Researcher: This site on an ABC transporter domain-containing protein mixes exposed charges with small hydrophobic patches, across helices and adjoining loops. How does a nanobody cover the greasy parts without stranding the charges?

Target: MVFQGFNLLSRRTVYGNVALPLEIAGVAKAEIPARVERLLALVGLEHLRDRYPSQISGGQKQRVGIARALANNPDVLLSDEATSALDPETTHNILALLRDINRKTGVTVVMITHQMEVVRERA

Starting nanobody: QVQLVESGGGLVQTGGSLRLSCAASGRTSSIYAMGWFRQAPGKEREFVSSISRSDGSAFYANSVKGRFTISRDNAKNTVYLQMNSLKAEDTAVYYCAASDIPLRADSAERLYAYWGQGTQVTVSS

This is the structural model for those sequences.
Amino acid sequence: MVFQGFNLLSRRTVYGNVALPLEIAGVAKAEIPARVERLLALVGLEHLRDRYPSQISGGQKQRVGIARALANNPDVLLSDEATSALDPETTHNILALLRDINRKTGVTVVMITHQMEVVRERA
Amino acid sequence: QVQLVESGGGLVQTGGSLRLSCAASGRTSSIYAMGWFRQAPGKEREFVSSISRSDGSAFYANSVKGRFTISRDNAKNTVYLQMNSLKAEDTAVYYCAASDIPLRADSAERLYAYWGQGTQVTVSS
């Protein structure tokens, strides 16, 4: 599963973005709300479910993208350009987040950059 | 949906042992972690132990570490809690819980989707 925080659907809420993979996979409609809430709790965003992408920070968008990527149970979470941050603080925060996700879920996180191959967070 | 049924609770003297079981049925392929919480009278429900179904990694509350051991039998969709060296403060209703999201063993109650009815454990002196 490839994660990119900037590919959120602007016309869907945070909830709606995380729900989409479950809807596509045919998860029972009655089960989706509670599962999305748990996915949002996993990434610390349960209080932002009704916000739109334009109403949240770049770091929060990345967390929504991670929750969406985890919705269908991936064996591997691929992070494309997660460390392509334009500043060191953003890069540090993304790496810390991905390490925390690996710790909490056991999902393998592989980081890919366009300019060099750096694989530092493998589970 | 998933149903969780606990068993193995009872009355035991201080220093004794009990083994709790929690059998999962229904759509068990959606379970990623299972664990135990407990609630003593007048107290908030608290984490005891949990185990990942994928790699068997386990977590324990500090109050039970070294005395309790969680284990799993994925073929039977069952987890066990071996409780040794029981103390009066271990007296509580023990609840089984299961998570339906990608989750290793974790203590956060809100990450668990399914809950059993509970089984009473009473430790007397």

Modeller: The structures and binding changes here are all computed, and no measurement confirms them. Numbering is sequential along each chain, without an antibody scheme.

CDR3 makes most of the starting contacts. The binder's Asp100 and Arg110 pair with target charges, while its Ile101, Pro102 and Leu111 cover largely nonpolar surface. From CDR1, Arg27 and Tyr32 reach the target's Glu31 and Asn73, respectively.

Researcher: What do D100H and L111V do in the opening round?

Modeller: They are predicted to destabilize the complex greatly, leaving no reliable pose. The binder's Asp100 forms salt bridges with the target's Arg35 and Arg38, which a mostly neutral histidine cannot replace. Valine may also fall short of the target's Ala41, which Leu111 touches.

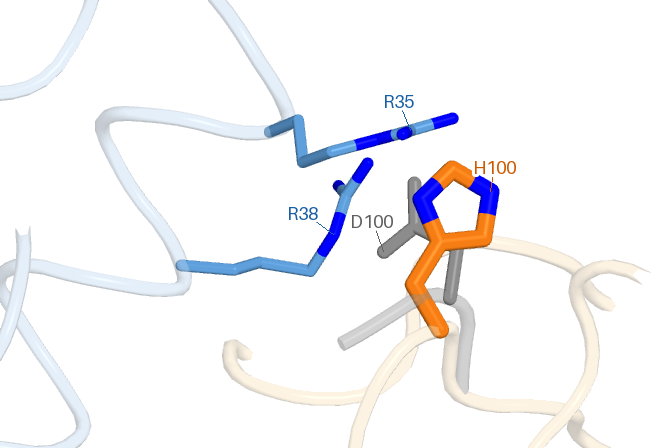
D100H laid onto the earlier pose near target Arg35 and Arg38, with the old side chain gray, the new one orange and target residues blue. Throughout, dashed lines are the polar contacts of just the one model drawn; the text counts only contacts that most of the models share.

Researcher: And D100G with P102L?

Modeller: A large predicted loss, with the binding geometry uncertain. Glycine removes the charge facing those arginines, while leucine replaces a proline resting against the target's Leu70, Asn73 and Thr105. This round cannot separate the two effects.

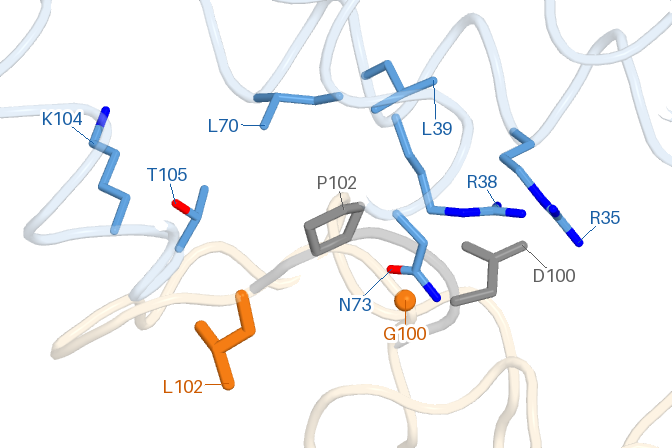
P102L and D100G laid onto the earlier pose, with target Arg35, Arg38, Leu70, Asn73 and Thr105.

Researcher: What about R27Y with R104D?

Modeller: That variant is far less likely to bind, by the model, and cannot be placed with confidence. Tyrosine cannot keep Arg27's salt bridge to target Glu31. In CDR3, Arg104 lies along target Lys104, Thr105 and Gly106, where a helix ends. Such ends carry partial negative charge, which may disfavor aspartate.

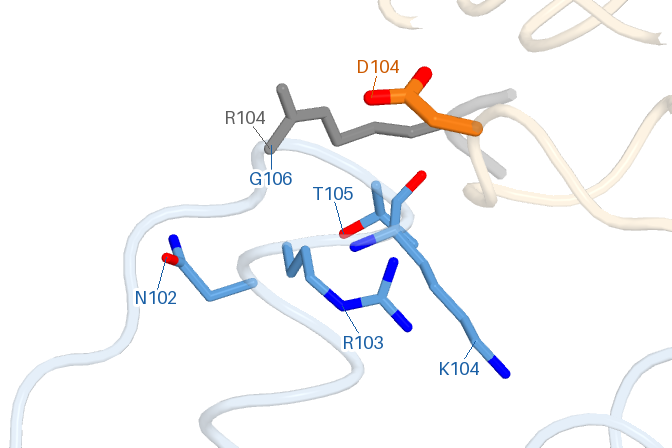
R104D beside target Lys104, Thr105 and Gly106.

Researcher: How do D100E and L103I fare?

Modeller: They are expected to reduce affinity sharply, and no dependable pose emerges. Glutamate keeps the charge but may overshoot the target's arginines. The binder's Leu103 only grazes target Leu42, Lys104 and Thr105, so any cost of isoleucine might lie in loop shape.

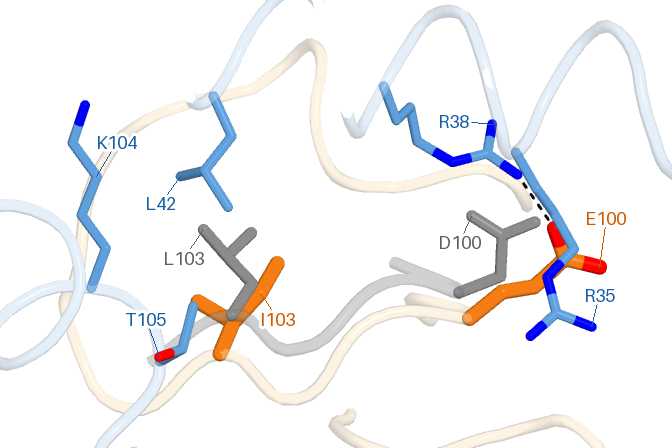
D100E and L103I near target Arg35, Arg38, Leu42, Lys104 and Thr105.

Researcher: Suppose D100E comes with L111M instead?

Modeller: The predicted loss is again large, with the pose unresolved. Methionine is a more flexible cover for target Ala41 than leucine. Still, the edit these two rounds share is D100E, suggesting that length matters there as well as charge.

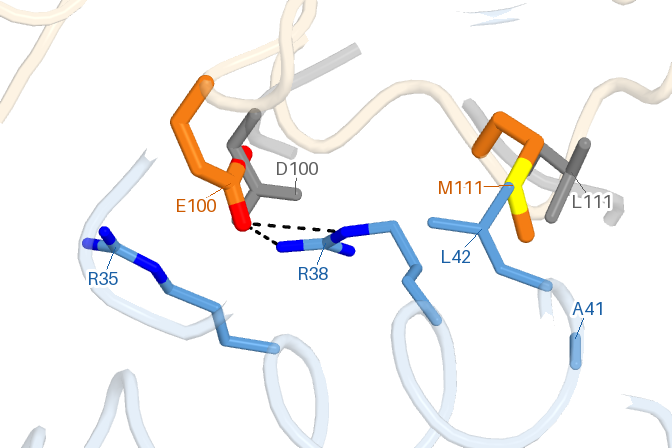
D100E and L111M with target Arg35, Arg38, Ala41 and Leu42.

Researcher: What happens with R27K and P102L?

Modeller: The pair is predicted to stabilize the complex, and it becomes the current lead. The binder's Leu102 gives up target Leu70 but keeps Asn73 and Thr105, reaches Pro74 and Val107, and hydrogen-bonds to Asn73 through its backbone. Unlike proline, leucine has a backbone NH to offer.

The binder's Asp100 gains a backbone hydrogen bond to target Asn73 and loses its Arg35 salt bridge. Tyr32 loses its hydrogen bond to Asn73, and Lys27 holds no lasting contact. Leucine plausibly drives the gain, though it is not isolated. Its presence here also casts suspicion on D100G in the earlier pairing.

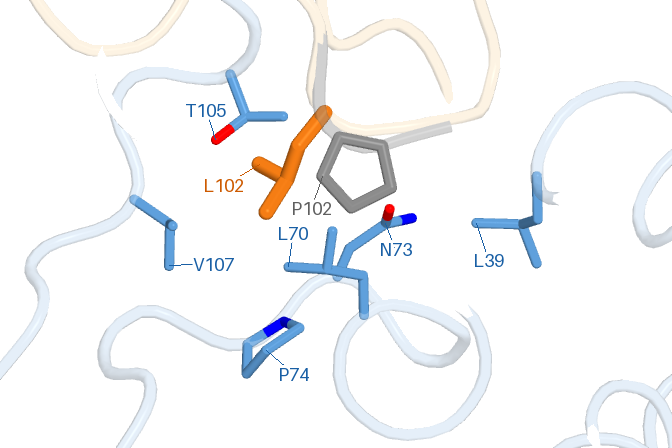
P102L among target Leu70, Asn73, Pro74, Thr105 and Val107.

Researcher: On that lead, what do R104L and R110V do?

Modeller: They are expected to reduce affinity greatly, and the model finds no trustworthy pose. In CDR3, Arg110 touches target Ala41 and pairs with Glu46, a salt bridge valine cannot make. Leucine could keep Arg104's backbone bond to target Lys104, but brings no charge to the helix end.

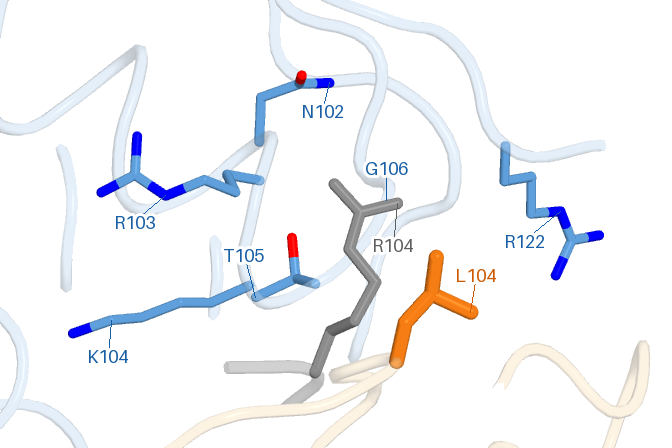
R104L near target Lys104, Thr105 and Gly106.

Researcher: And A105F with L111F?

Modeller: A predicted loss, though less severe. The binder's Phe105 simply keeps alanine's backbone bond to target Lys104. Phe111 retains target Ala41 and Leu42 but loses the Arg38 contact that leucine makes in the lead, and the binder's Ala113 loses Arg38 too. The ring may fit this helix face poorly.

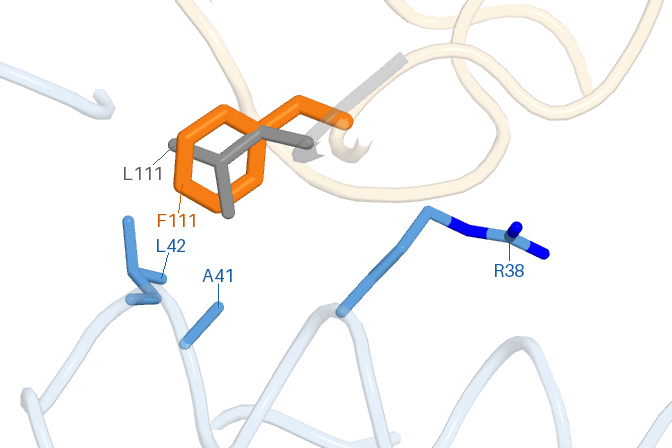
L111F against target Arg38, Ala41 and Leu42.

Researcher: What comes of Y32A with A105E?

Modeller: Predicted affinity is essentially unchanged, so the current lead stands. The binder's Glu105 keeps the backbone bond and adds a salt bridge to target Arg103, which the binder's Arg104 now also touches. Ala32 hardly reaches target Asn73, where tyrosine rested. A gain and a loss may cancel, or both may be minor.

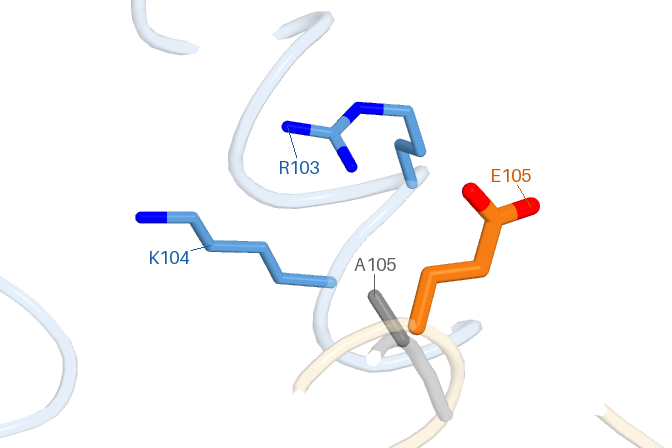
A105E beside target Arg103 and Lys104.

Researcher: How about D100E with A105R?

Modeller: By the model, this variant is much less likely to bind, and its placement is uncertain. The lead's Asp100 touches target Arg35, pairs with Arg38 and bonds to Asn73 through its backbone, an arrangement a longer side chain could upset. The binder's Arg105 would also bring positive charge near target Arg103 and Lys104.

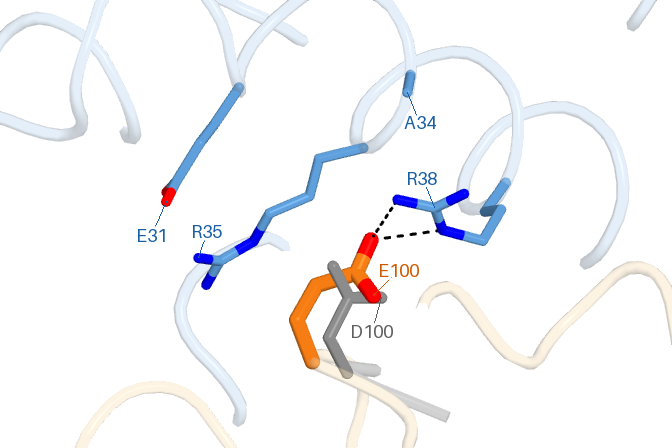
D100E near target Arg35 and Arg38.

Researcher: What do S54R and A105E give?

Modeller: A large predicted gain, and both edits join the current lead. In CDR2, Ser54 has no persistent contact. Arg54 reaches across to form a salt bridge with target Asp75 and hydrogen bonds with Thr108 and the backbones of Asp75 and Gly106. Its long side chain and multiple donors suit that oxygen-rich patch.

The binder's Glu105 lies against target Arg103 and makes backbone bonds to it and Lys104, this time without a salt bridge. Arg54 probably contributes most, since A105E with Y32A changed little, but neither edit appears alone.

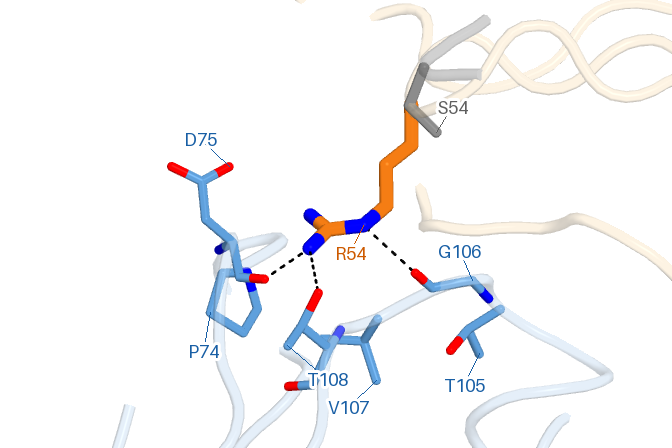
S54R with target Asp75, Gly106 and Thr108.

Researcher: From there, what about L103Y and R104E?

Modeller: They are predicted to destabilize the complex severely, with no credible pose. The lead's Arg104 hydrogen-bonds to the backbones of target Asn102 and Arg103, and glutamate's side chain cannot donate to carbonyl oxygens. Tyrosine adds bulk where the binder's Leu103 makes only glancing contact.

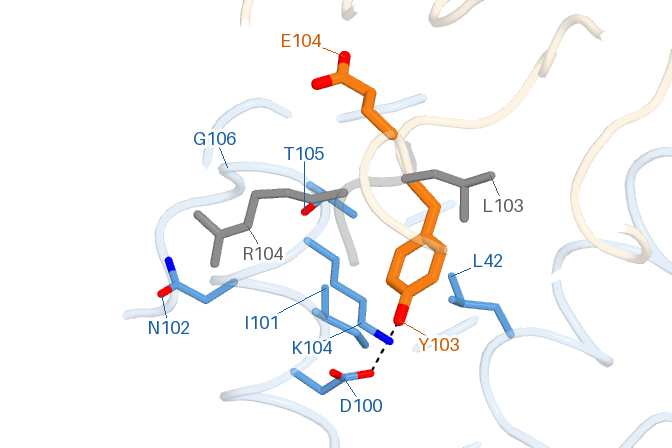
R104E and L103Y near target Leu42, Asn102, Lys104, Thr105 and Gly106.

Researcher: And I101L with L111G?

Modeller: Affinity is expected to fall steeply, and the binding mode is unclear. The binder's Ile101 nestles against target Arg38, Leu39 and Leu42, and its Leu111 covers Arg38, Ala41 and Leu42. Glycine strips away part of that cover, while leucine changes the branching at 101. Either could loosen the fit.

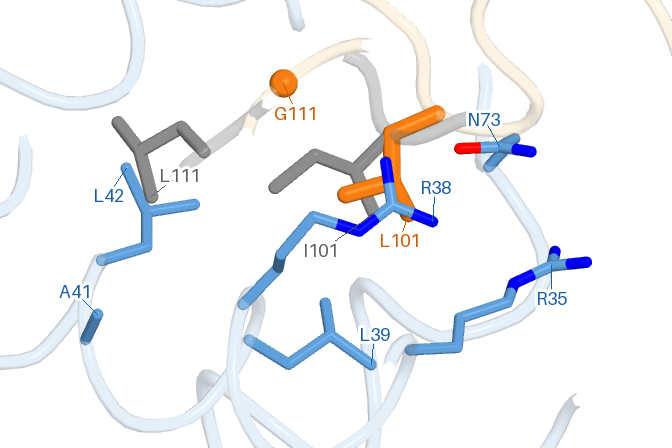
I101L and L111G by target Arg38, Leu39, Ala41 and Leu42.

Researcher: What is the effect of L103F with R110A?

Modeller: A large predicted loss. The binder's Ala110 forfeits the salt bridge to target Glu46 and only brushes Arg38 and Ala41, while Phe103 stays as peripheral as leucine. Elsewhere, the binder's Arg54 trades target Thr108 for the Pro74 backbone, Leu102 loosens against Asn73, and Glu105 loses a backbone bond to Arg103. The missing salt bridge is the likeliest cause.

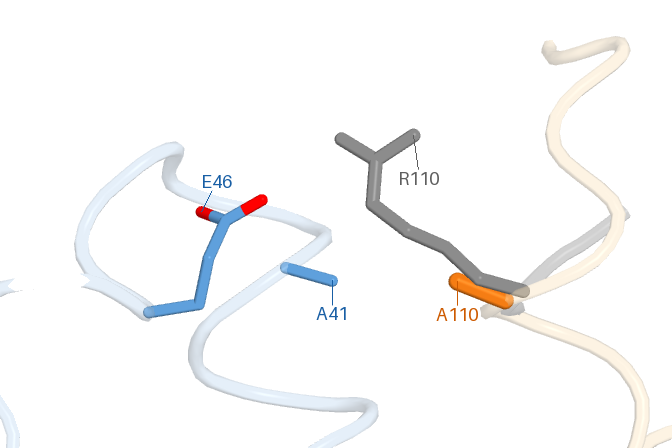
R110A near target Ala41 and Glu46.

Researcher: And Y32T with L103G?

Modeller: The pair is far less likely to bind, by the model, and settles into no convincing pose. Threonine shortens the side chain touching target Asn73, yet alanine was tolerated there alongside A105E. Glycine may make CDR3 too flexible, but Leu103's slight contacts don't explain the loss.

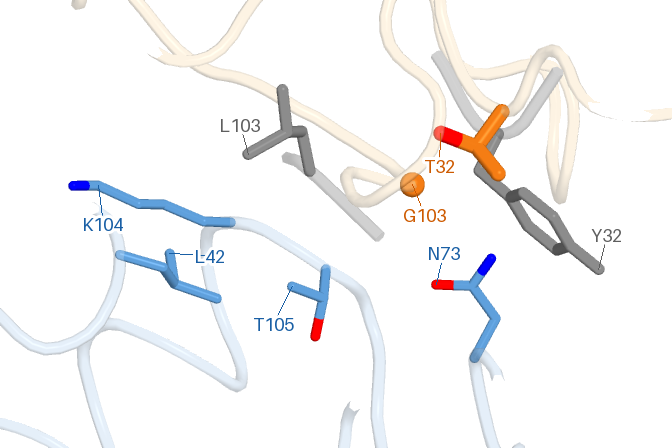
L103G and Y32T with target Leu42, Asn73, Lys104 and Thr105.

Researcher: Which design comes out best overall?

Modeller: The one carrying R27K, S54R, P102L and A105E. It is expected to enhance affinity greatly over the start, and its interface is confidently predicted. In this model, Lys27 does pair with target Glu31.

Final nanobody: QVQLVESGGGLVQTGGSLRLSCAASGKTSSIYAMGWFRQAPGKEREFVSSISRRDGSAFYANSVKGRFTISRDNAKNTVYLQMNSLKAEDTAVYYCAASDILLREDSAERLYAYWGQGTQVTVSS

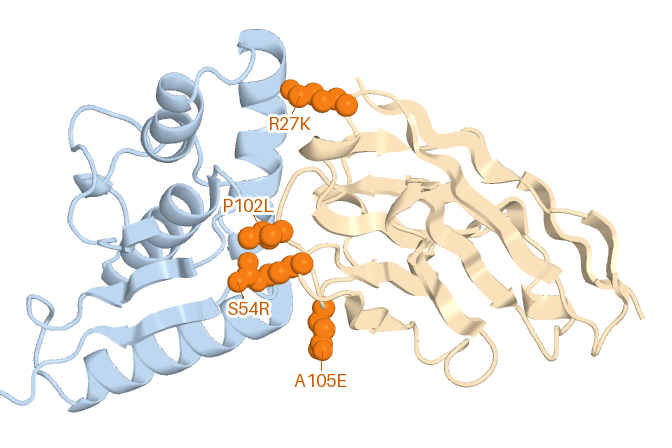
The whole final complex, with the target pale blue, the binder pale orange and the changed side chains as orange spheres.

Researcher: So what does this target want from a binder?

Modeller: The predictions favor a hydrophobic center ringed by matched polar groups. Binder Ile101 and Leu111 cover the helix around target Leu42, and Leu102 reaches Pro74 and Val107. Around them, a short acid at binder position 100 meets target Arg38, and arginines at 54, 104 and 110 meet Asp75, the helix-end backbone and Glu46. Glutamate fits at binder position 105, and lysine serves at 27.

They disfavor lengthening or neutralizing the binder's Asp100, replacing its Arg104 or Arg110, resizing Leu111, and altering Leu103 despite its sparse contacts. Because every edit comes in a pair, each single-position preference remains an inference.